User: What surface does this nanobody cover on its target, a DUF2513 domain-containing protein from Azospirillum?

Target: MPKPQYSSRLMVQGYLTQDQIMLLLTADPGTGEVYTQSADAPCAAPEWLVVECHDRGLITPGDGPGRWRLSPDGWDAWNALLD

Starting nanobody: EVQLVESGGGLVQPGGSLRLSCAASGRTFIILSMAWYRQAPGKGRELVAGITIVGTTRYADSVKGRFTISRDNAKNTLYLQMNSLRPEDTAVYYCAATAIDSTATRVRINEKDRYWGQGTLVTVSS

Predicted starting complex, target first:
């Protein structure tokens, strides 16, 4: 019996690691693009973190290779962190 | 627990400038974001400008191009440079911060704490 996807979205808003929070906070408020490609960024985004955030539905592919942006669930988390 | 103390308010003529400061202090916290809010008499409190721990800024449309938010990480101090002030900028300006426990390895996003200063009055008048 399939369960509603709503539980997964609520789980995303339940708990985040400090690393996940830092990546989400890099998002541009207008485009949602997160910093995933720069080793010099204050909150460096190693591949394992990008994969983790994507697997949790927080980020989705952006405009081009290696670029990522907030998903709808990511935006919900971002707003909750700032609110 | 985080304590926020604002300073720099005062009386200024239209077209003038002021620089607000907000000193943050406390132990065992990570400040995720800081922001300036303002409240004019008889109105609700509105966001003026915000800055995150990673340096991303946001501004209310009414202040874009005139106000600049910045943060001095070494001093845990938030600034608001206000240029080209108008009478409608008259309000009590509040510093706000959103923080989490620095020792937490997992953070429930609705368990963050929001802290407020006592406010500093800015009056823009001829």
């Amino acid at each position: 019996m399939p369960k509603p996807q709503y539980s997964s979205r609520l789980m995303v808003q339940g708990y985040l690691t400090q690393d996940q929070i830092m990546l989400l906070l890099t998002a541009d408020p207008g485009t949602g693009e997160v910093y995933t490609q720069s080793a010099d960024a204050p909150c460096a985004a190693p591949e394992w973190l990008v994969v983790e955030c994507h697997d949790r539905g927080l980020i989705t592919p952006g405009d081009g290779p290696g670029r990522w942006r907030l998903s709808p669930d990511g935006w919900d988390a971002w707003n909750a962190l700032l609110d | 627990e985080v304590q926020l103390v604002e300073s720099g308010g005062g009386l200024v003529q239209p077209g003038g400038s002021l620089r607000l400061s907000c000193a943050a202090s406390g132990r065992t916290f990570i400040i995720l974001s800081m922001a300036w809010y303002r409240q004019a008499p008889g109105k609700g409190r509105e966001l003026v400008a915000g800055i995150t721990i990673v340096g991303t800024t946001r501004y209310a449309d009414s202040v874009k191009g005139r106000f600049t938010i910045s943060r001095d990480n070494a001093k845990n101090t938030l600034y608001l440079q206000m240029n080209s002030l108008r009478p409608e900028d008259t309000a009590v300006y509040y510093c706000a911060a959103t923080a989490i426990d620095s020792t937490a390895t997992r953070v429930r996003i609705n368990e963050k704490d929001r802290y407020w200063g006592q406010g500093t009055l800015v009056t823009v008048s001829s």

Model: It covers a largely hydrophobic surface formed by two helices and the adjoining loops. Target I21, M22 and L25 lie on one helix, and A80 and L81 on the other, just before the terminal L82 and D83. Numbering runs sequentially along each chain, without an antibody scheme. All structures and binding effects here are computed, not measured.

User: With the starting nanobody as the reference, what does S to T at position 33 do?

Model: S33, in CDR1, only grazes target L82. The variant is predicted to bind about as well, so the reference stays. Threonine's extra methyl group brings closer contact with L82, and binder I109 reaches target A77, but neither yields a clear benefit.

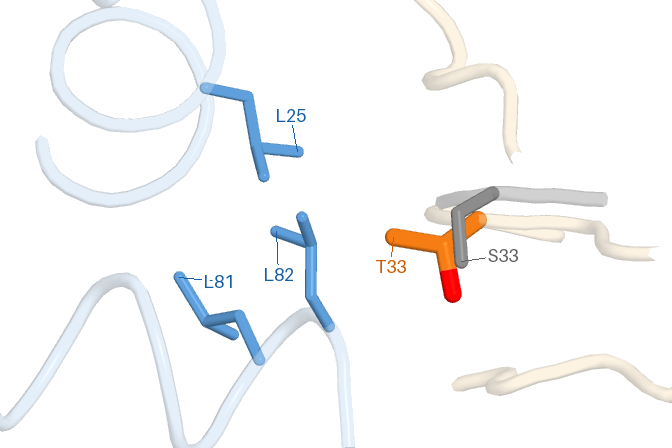
S to T at position 33, with the old side chain gray, the new one orange, and target L25, L81 and L82 blue. These views use one predicted model apiece and draw its polar contacts as dashes; the discussion ignores those that don't recur across predictions.

User: What about V to Q at position 107?

Model: V107, in CDR3, rests against target I21 and forms a backbone-to-backbone hydrogen bond with target L16. With glutamine, the nanobody is predicted to bind worse, and no reliable binding arrangement emerges. A longer, polar side chain probably suits this hydrophobic spot poorly, which could also unsettle the backbone pairing.

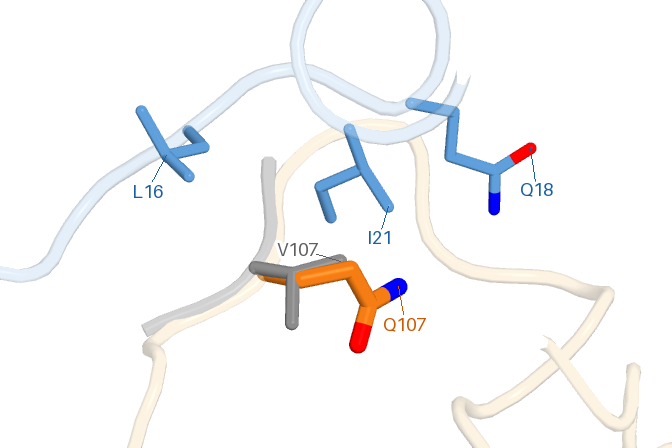
V to Q at position 107, beside target L16, Q18 and I21.

User: And I to Q at position 100?

Model: I100, also in CDR3, lies against target Q18. This variant is predicted to bind worse, and its placement is uncertain. Although two glutamines could in principle hydrogen-bond, isoleucine's branched, nonpolar shape may matter more for supporting the loop.

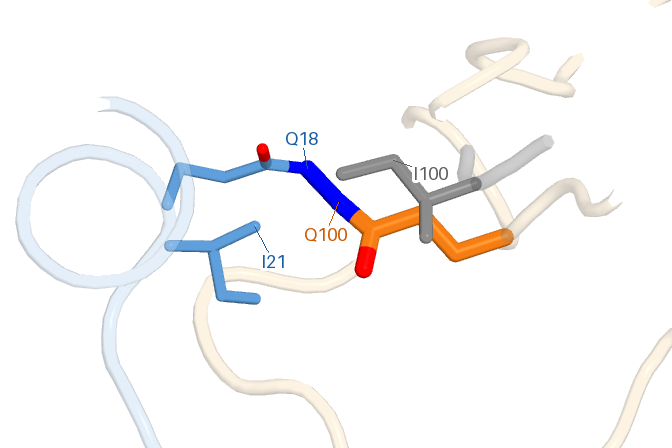
I to Q at position 100, near target Q18 and I21.

User: How about T to V at position 56 with T to S at position 103?

Model: T56 in CDR2 contacts target P29, while T103 in CDR3 brushes target Q18. The pair is predicted to bind better and becomes the reference. V56 touches target T26 as well as P29, binder R58 also reaches P29, and S103 has no lasting contact. Replacing a hydroxyl with a methyl at 56 plausibly improves nonpolar packing, though neither mutation is tested alone.

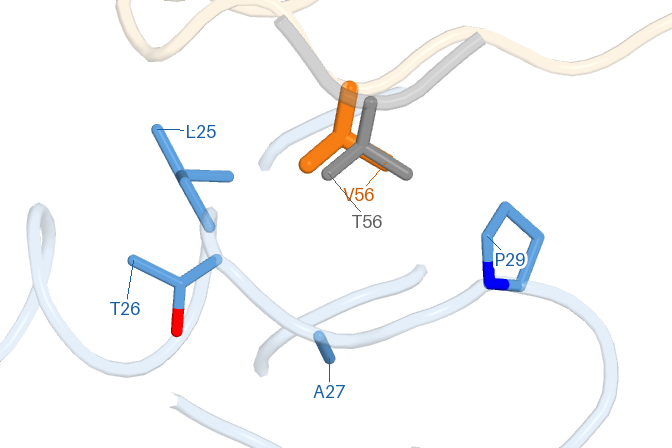
T to V at position 56, with target L25, T26, A27 and P29.

User: Suppose we combine I to L at position 30, L to Q at position 32, V to G at position 56 and S to T at position 102?

Model: In CDR1, I30 skims target Q18 and M22, and L32 sits against target I21 and L25. V56 covers target T26 and P29, and S102 in CDR3 lightly meets Q18. The combination is predicted to bind far worse, with no dependable pose. Losing hydrophobic contact at 32 and 56 is a likely cause, but the effects cannot be separated.

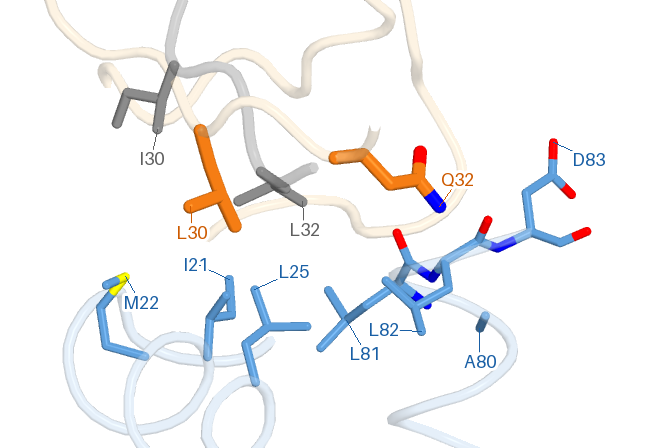
L to Q at position 32 and I to L at position 30, with target residues including I21, M22 and L25.

User: What does T to S at position 52 do?

Model: T52, in CDR2, leans on target L25. The serine variant is predicted to bind worse and cannot be placed with confidence. Serine keeps the hydroxyl but lacks the methyl, suggesting that this small group helps cover the leucine or steady the loop.

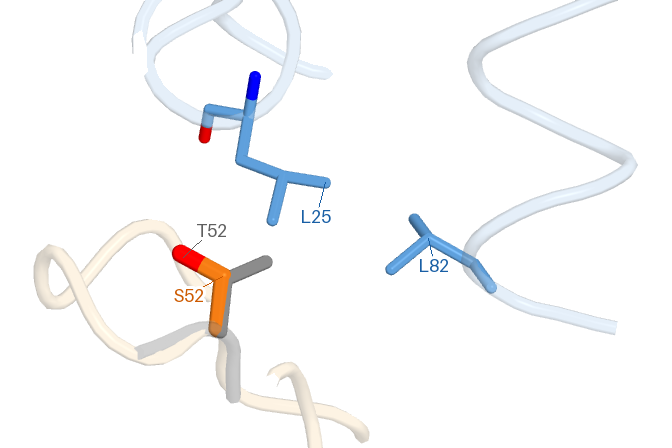
T to S at position 52, overlaid on the earlier design's pose near target L25 and L82.

User: And S to L at position 33?

Model: In this reference, S33 is just within reach of target L81 and L82. With leucine, the design is predicted to bind worse, and its contacts are unresolved. The neighbours are hydrophobic, but the space may fit only something as small as serine or threonine.

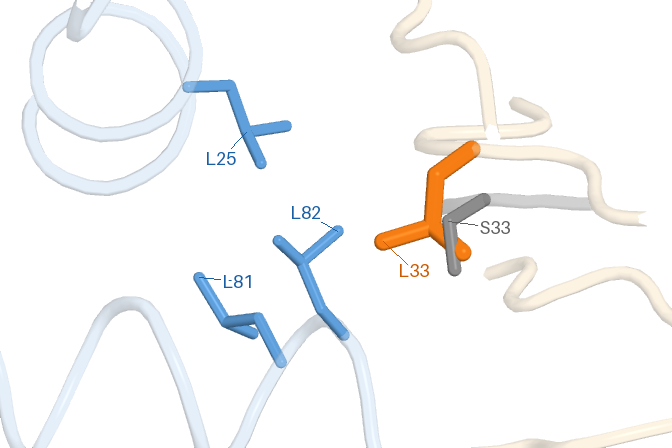
S to L at position 33, among target L25, L81 and L82.

User: What about L to W at position 32 plus V to L at position 54?

Model: L32 contacts target I21 and L25, and V54 in CDR2 contacts target L25 and T26. This variant is predicted to bind far worse, without a trustworthy pose. Both replacements are hydrophobic but larger, so either or both may crowd the helix around L25.

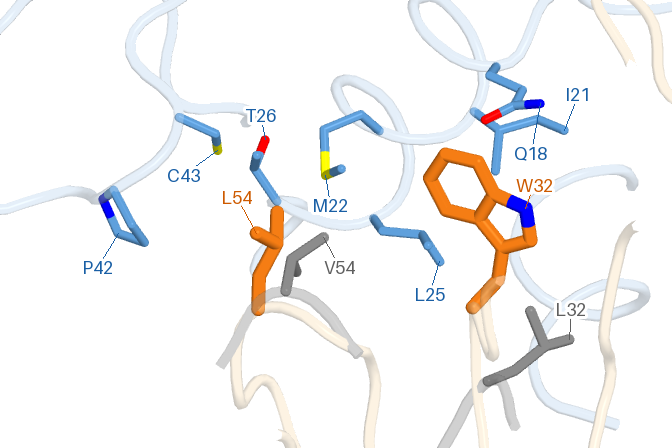
L to W at position 32 and V to L at position 54, with target residues including I21, M22, L25 and T26.

User: How does K to V at position 112 fare?

Model: K112, in CDR3, lies along target A80 and L81 and hydrogen-bonds to the backbone of A80. The valine variant is predicted to bind better, making it the reference. V112 itself hardly meets those residues, but binder S33 now presses on target L82, and binder T98 on L81 and L82. Removing the long, charged lysine may let these neighbours settle closer.

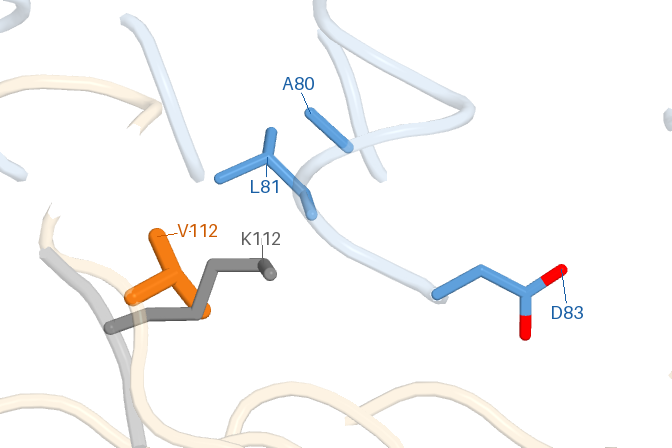
K to V at position 112, beside target A80, L81 and D83.

User: What happens with I to L at position 30, S to F at position 33, V to D at position 54 and T to D at position 98?

Model: I30 grazes target Q18, S33 contacts target L82, and V54 covers target L25 and T26. T98, in CDR3, sits against target L81 through D83 and hydrogen-bonds to the backbone of L81. The result is predicted to bind far worse, and no credible arrangement appears. Phenylalanine may be too bulky, and the aspartates would put charge beside leucines, with D98 also near the acidic D83. Any of these could contribute.

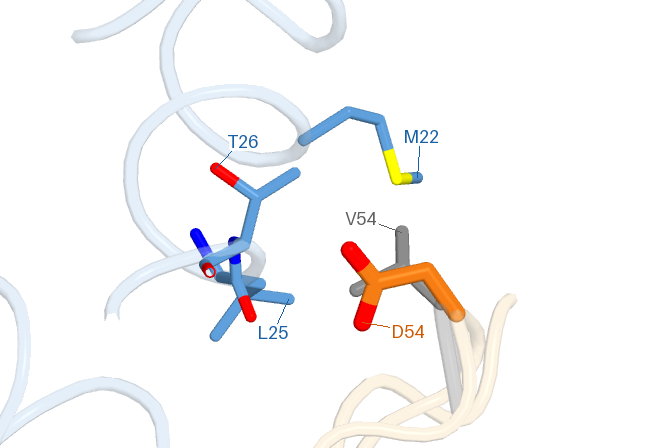
V to D at position 54, superimposed on the earlier design's pose with target M22, L25 and T26.

User: And I to L at position 109?

Model: I109, in CDR3, nestles among target L16, A77, A80 and L81. Predicted binding is essentially unchanged, so the reference keeps isoleucine. Leucine loses L16 but retains the others, suggesting that this patch accepts either branching pattern.

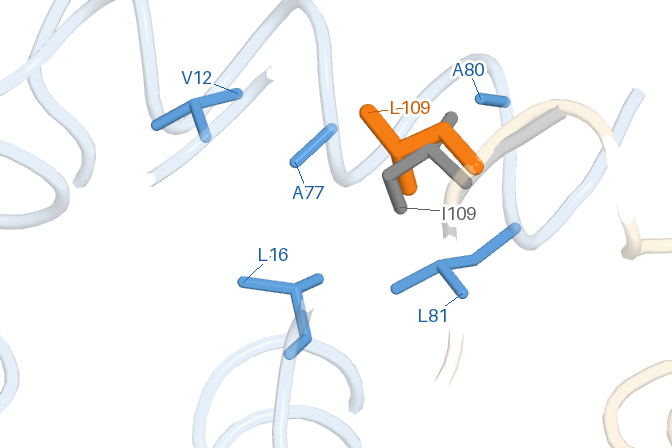
I to L at position 109, with target V12, L16, A77, A80 and L81.

User: What about R to S at position 58 with R to G at position 114?

Model: R58 in CDR2 contacts target P29 and L82. R114 in CDR3 touches target D83 and hydrogen-bonds to its backbone. Without these arginines, the nanobody is predicted to bind far worse, and its position is uncertain. Their reach and positive charge probably suit the target's acidic end, though their separate shares are unknown.

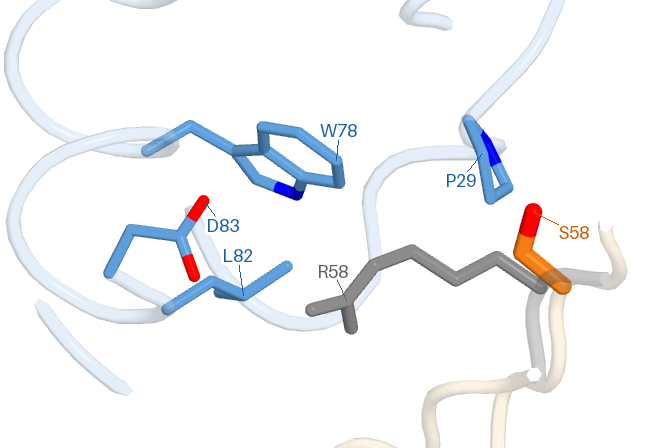
R to S at position 58, laid onto the earlier design's pose beside target P29, W78, L82 and D83.

User: What does S to T at position 33 do in the present reference?

Model: S33 now already rests on target L82. Again the variant is predicted to bind about equally well, and it is not kept. T33 holds that contact and binder R114 gains a hydrogen bond to the backbone of target A80, so the methyl seems simply tolerated.

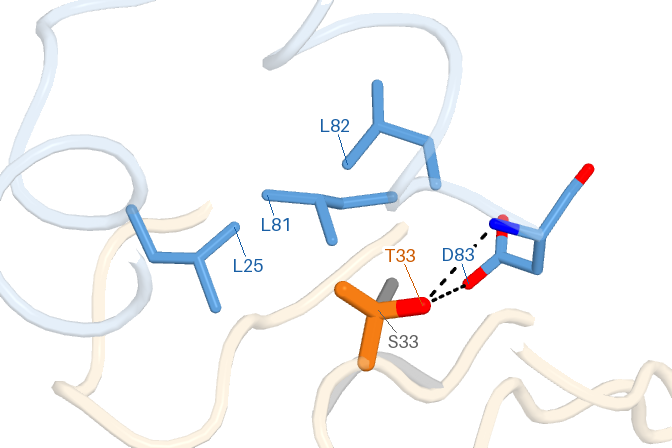
S to T at position 33, near target L25, L81, L82 and D83.

User: And I to L at position 30 alone?

Model: I30 has only a glancing contact with target Q18. Predicted binding stays about level, and the reference stands. L30 reaches target M22, while binder framework residue Y37 loses a hydrogen bond to target D83. The two changes may offset each other.

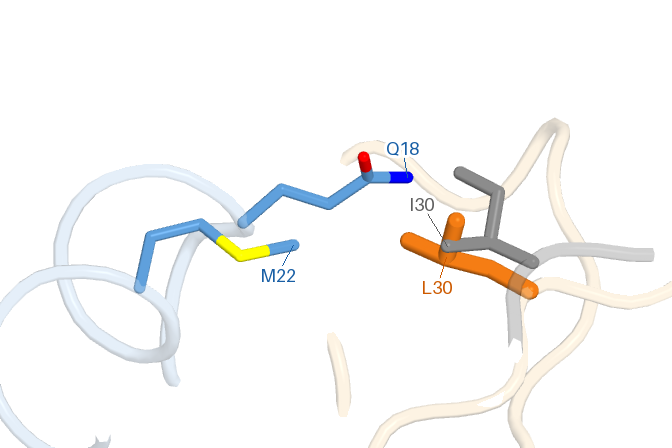
I to L at position 30, beside target Q18 and M22.

User: How about T to G at position 28, S to T at position 33, T to A at position 57 and I to L at position 109?

Model: T28 in CDR1 has no stable target contact, and T57 in CDR2 brushes target P29. S33 contacts target L82, and I109 meets target L16, A77, A80 and L81. This variant is predicted to bind better, and all four mutations enter the reference.

G28 and A57 add no contacts, and L109 again loses L16. Target D83, however, gains a hydrogen bond from binder T33 to its backbone, contact with binder A35 and a salt bridge with binder R58. Binder T52 also hydrogen-bonds to the backbone of target L25. A closer hold on D83 may explain the gain. Since the mutations at 33 and 109 are each neutral alone, it presumably needs the other changes or the combination.

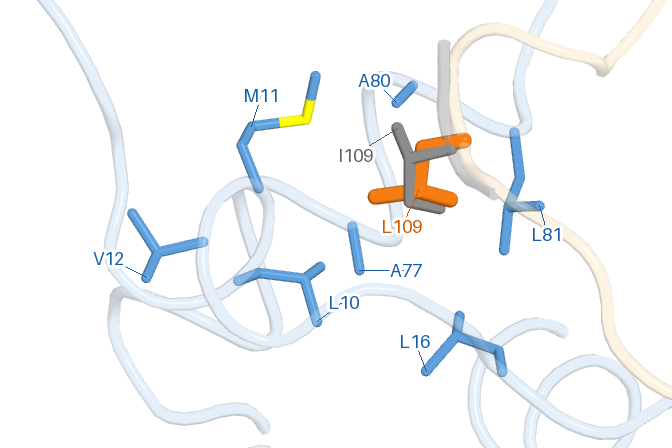
I to L at position 109, with target residues including L16, A77, A80 and L81.

User: What of R to W at position 58, A to H at position 104, T to Q at position 105 and V to M at position 107?

Model: R58 touches target P29 and L82 and pairs with target D83. In CDR3, A104 has a backbone hydrogen bond with target Q18, T105 skims target L16 through Q18, and V107 engages target L16 and I21. The variant is predicted to bind far worse. H104 and M107 preserve their contacts, Q105 adds a backbone hydrogen bond with Q18, and W58 keeps P29 and L82. But the salt bridge from 58 disappears, and binder A35 and T98 no longer press on D83. That disruption may outweigh a new salt bridge from binder R114 to D83, though no single mutation can be blamed.

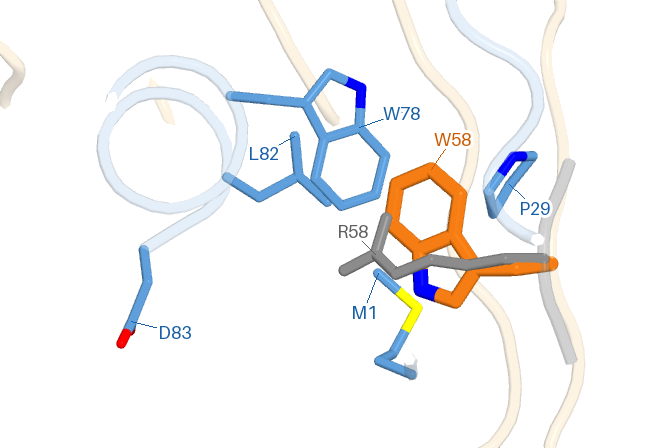
R to W at position 58, with target residues including P29, W78, L82 and D83.

User: And R to I at position 108 with V to G at position 112?

Model: R108, in CDR3, lies against target Y15, and V112 lightly touches target A80 and L81. This pair is predicted to bind worse. I108 retains Y15, while G112 has no persistent contact. Binder T33 gains a hydrogen bond to the backbone of L81 and binder R58 reaches target W78, but binder A35 and T98 lose packing at the target's end. Glycine may loosen the loop, or arginine's loss may matter.

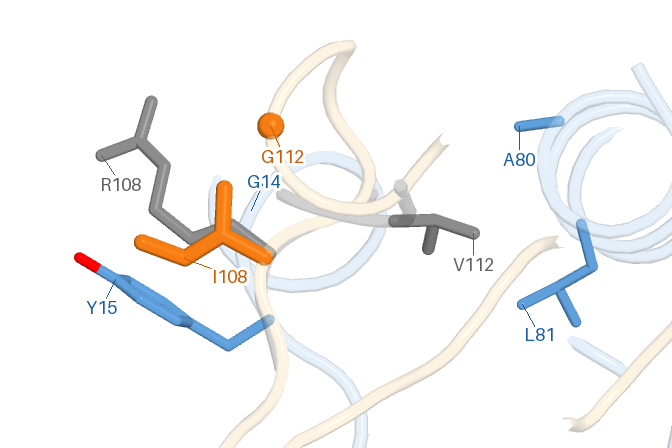
R to I at position 108 and V to G at position 112, with target G14, Y15, A80 and L81.

User: What about V to T at position 56 with R to K at position 58?

Model: V56 contacts target T26, while R58 spans target P29, L82 and D83. The variant is predicted to bind worse. T56 meets P29 and hydrogen-bonds to the backbone of target L25, and binder T33 gains contacts with target L81. However, K58 keeps only L82, and binder A35 and T98 again lose packing at the terminus. Positive charge alone may not replace arginine's broad guanidinium group, although the mutation at 56 could also contribute.

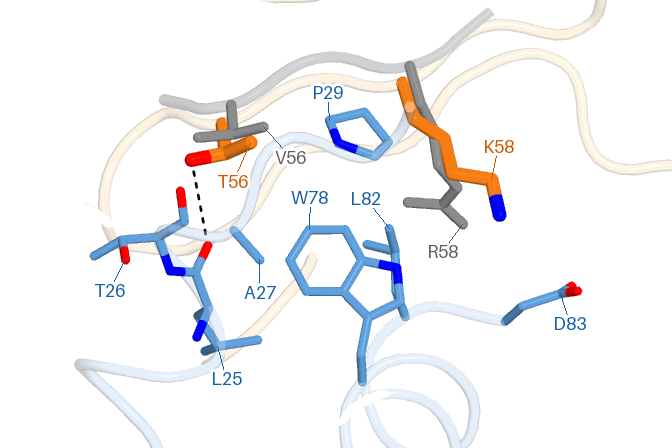
V to T at position 56 and R to K at position 58, with target residues including L25, T26, P29, L82 and D83.

User: Which design comes out best overall?

Model: It is this one: EVQLVESGGGLVQPGGSLRLSCAASGRGFIILTMAWYRQAPGKGRELVAGITIVGVARYADSVKGRFTISRDNAKNTLYLQMNSLRPEDTAVYYCAATAIDSSATRVRLNEVDRYWGQGTLVTVSS

It carries G28, T33, V56, A57, S103, L109 and V112. It is predicted to bind far better than the starting nanobody, with moderate confidence in the modelled interface.

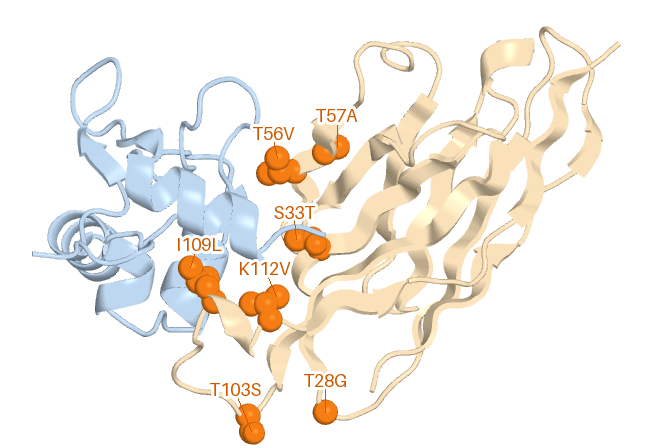
The whole final complex, with the target pale blue, the binder pale orange and side chains that differ from the start as orange spheres.

User: So what does this target want from a binder?

Model: The predictions favor modestly sized hydrophobic side chains over target I21, M22, L25 and T26, supplied by binder L32, I53, V54 and V56, with threonine at 52. In CDR3, they favor I100 against target Q18, V107 beside target I21 with its backbone paired to target L16, and isoleucine or leucine at 109 against target A77, A80 and L81. Valine is preferred to lysine at 112.

Around target L82 and D83, they favor small binder residues at 33, 35 and 98, hydrogen bonds from binder Y37 and R114, and arginine at 58 for the salt bridge.

Single mutations argue against glutamine at 100 or 107, serine at 52 and leucine at 33. Combined mutations suggest, less firmly, avoiding extra bulk or polarity at 32 and 54, negative charge at 98, glycine at 56 or 112, and any replacement of binder R58.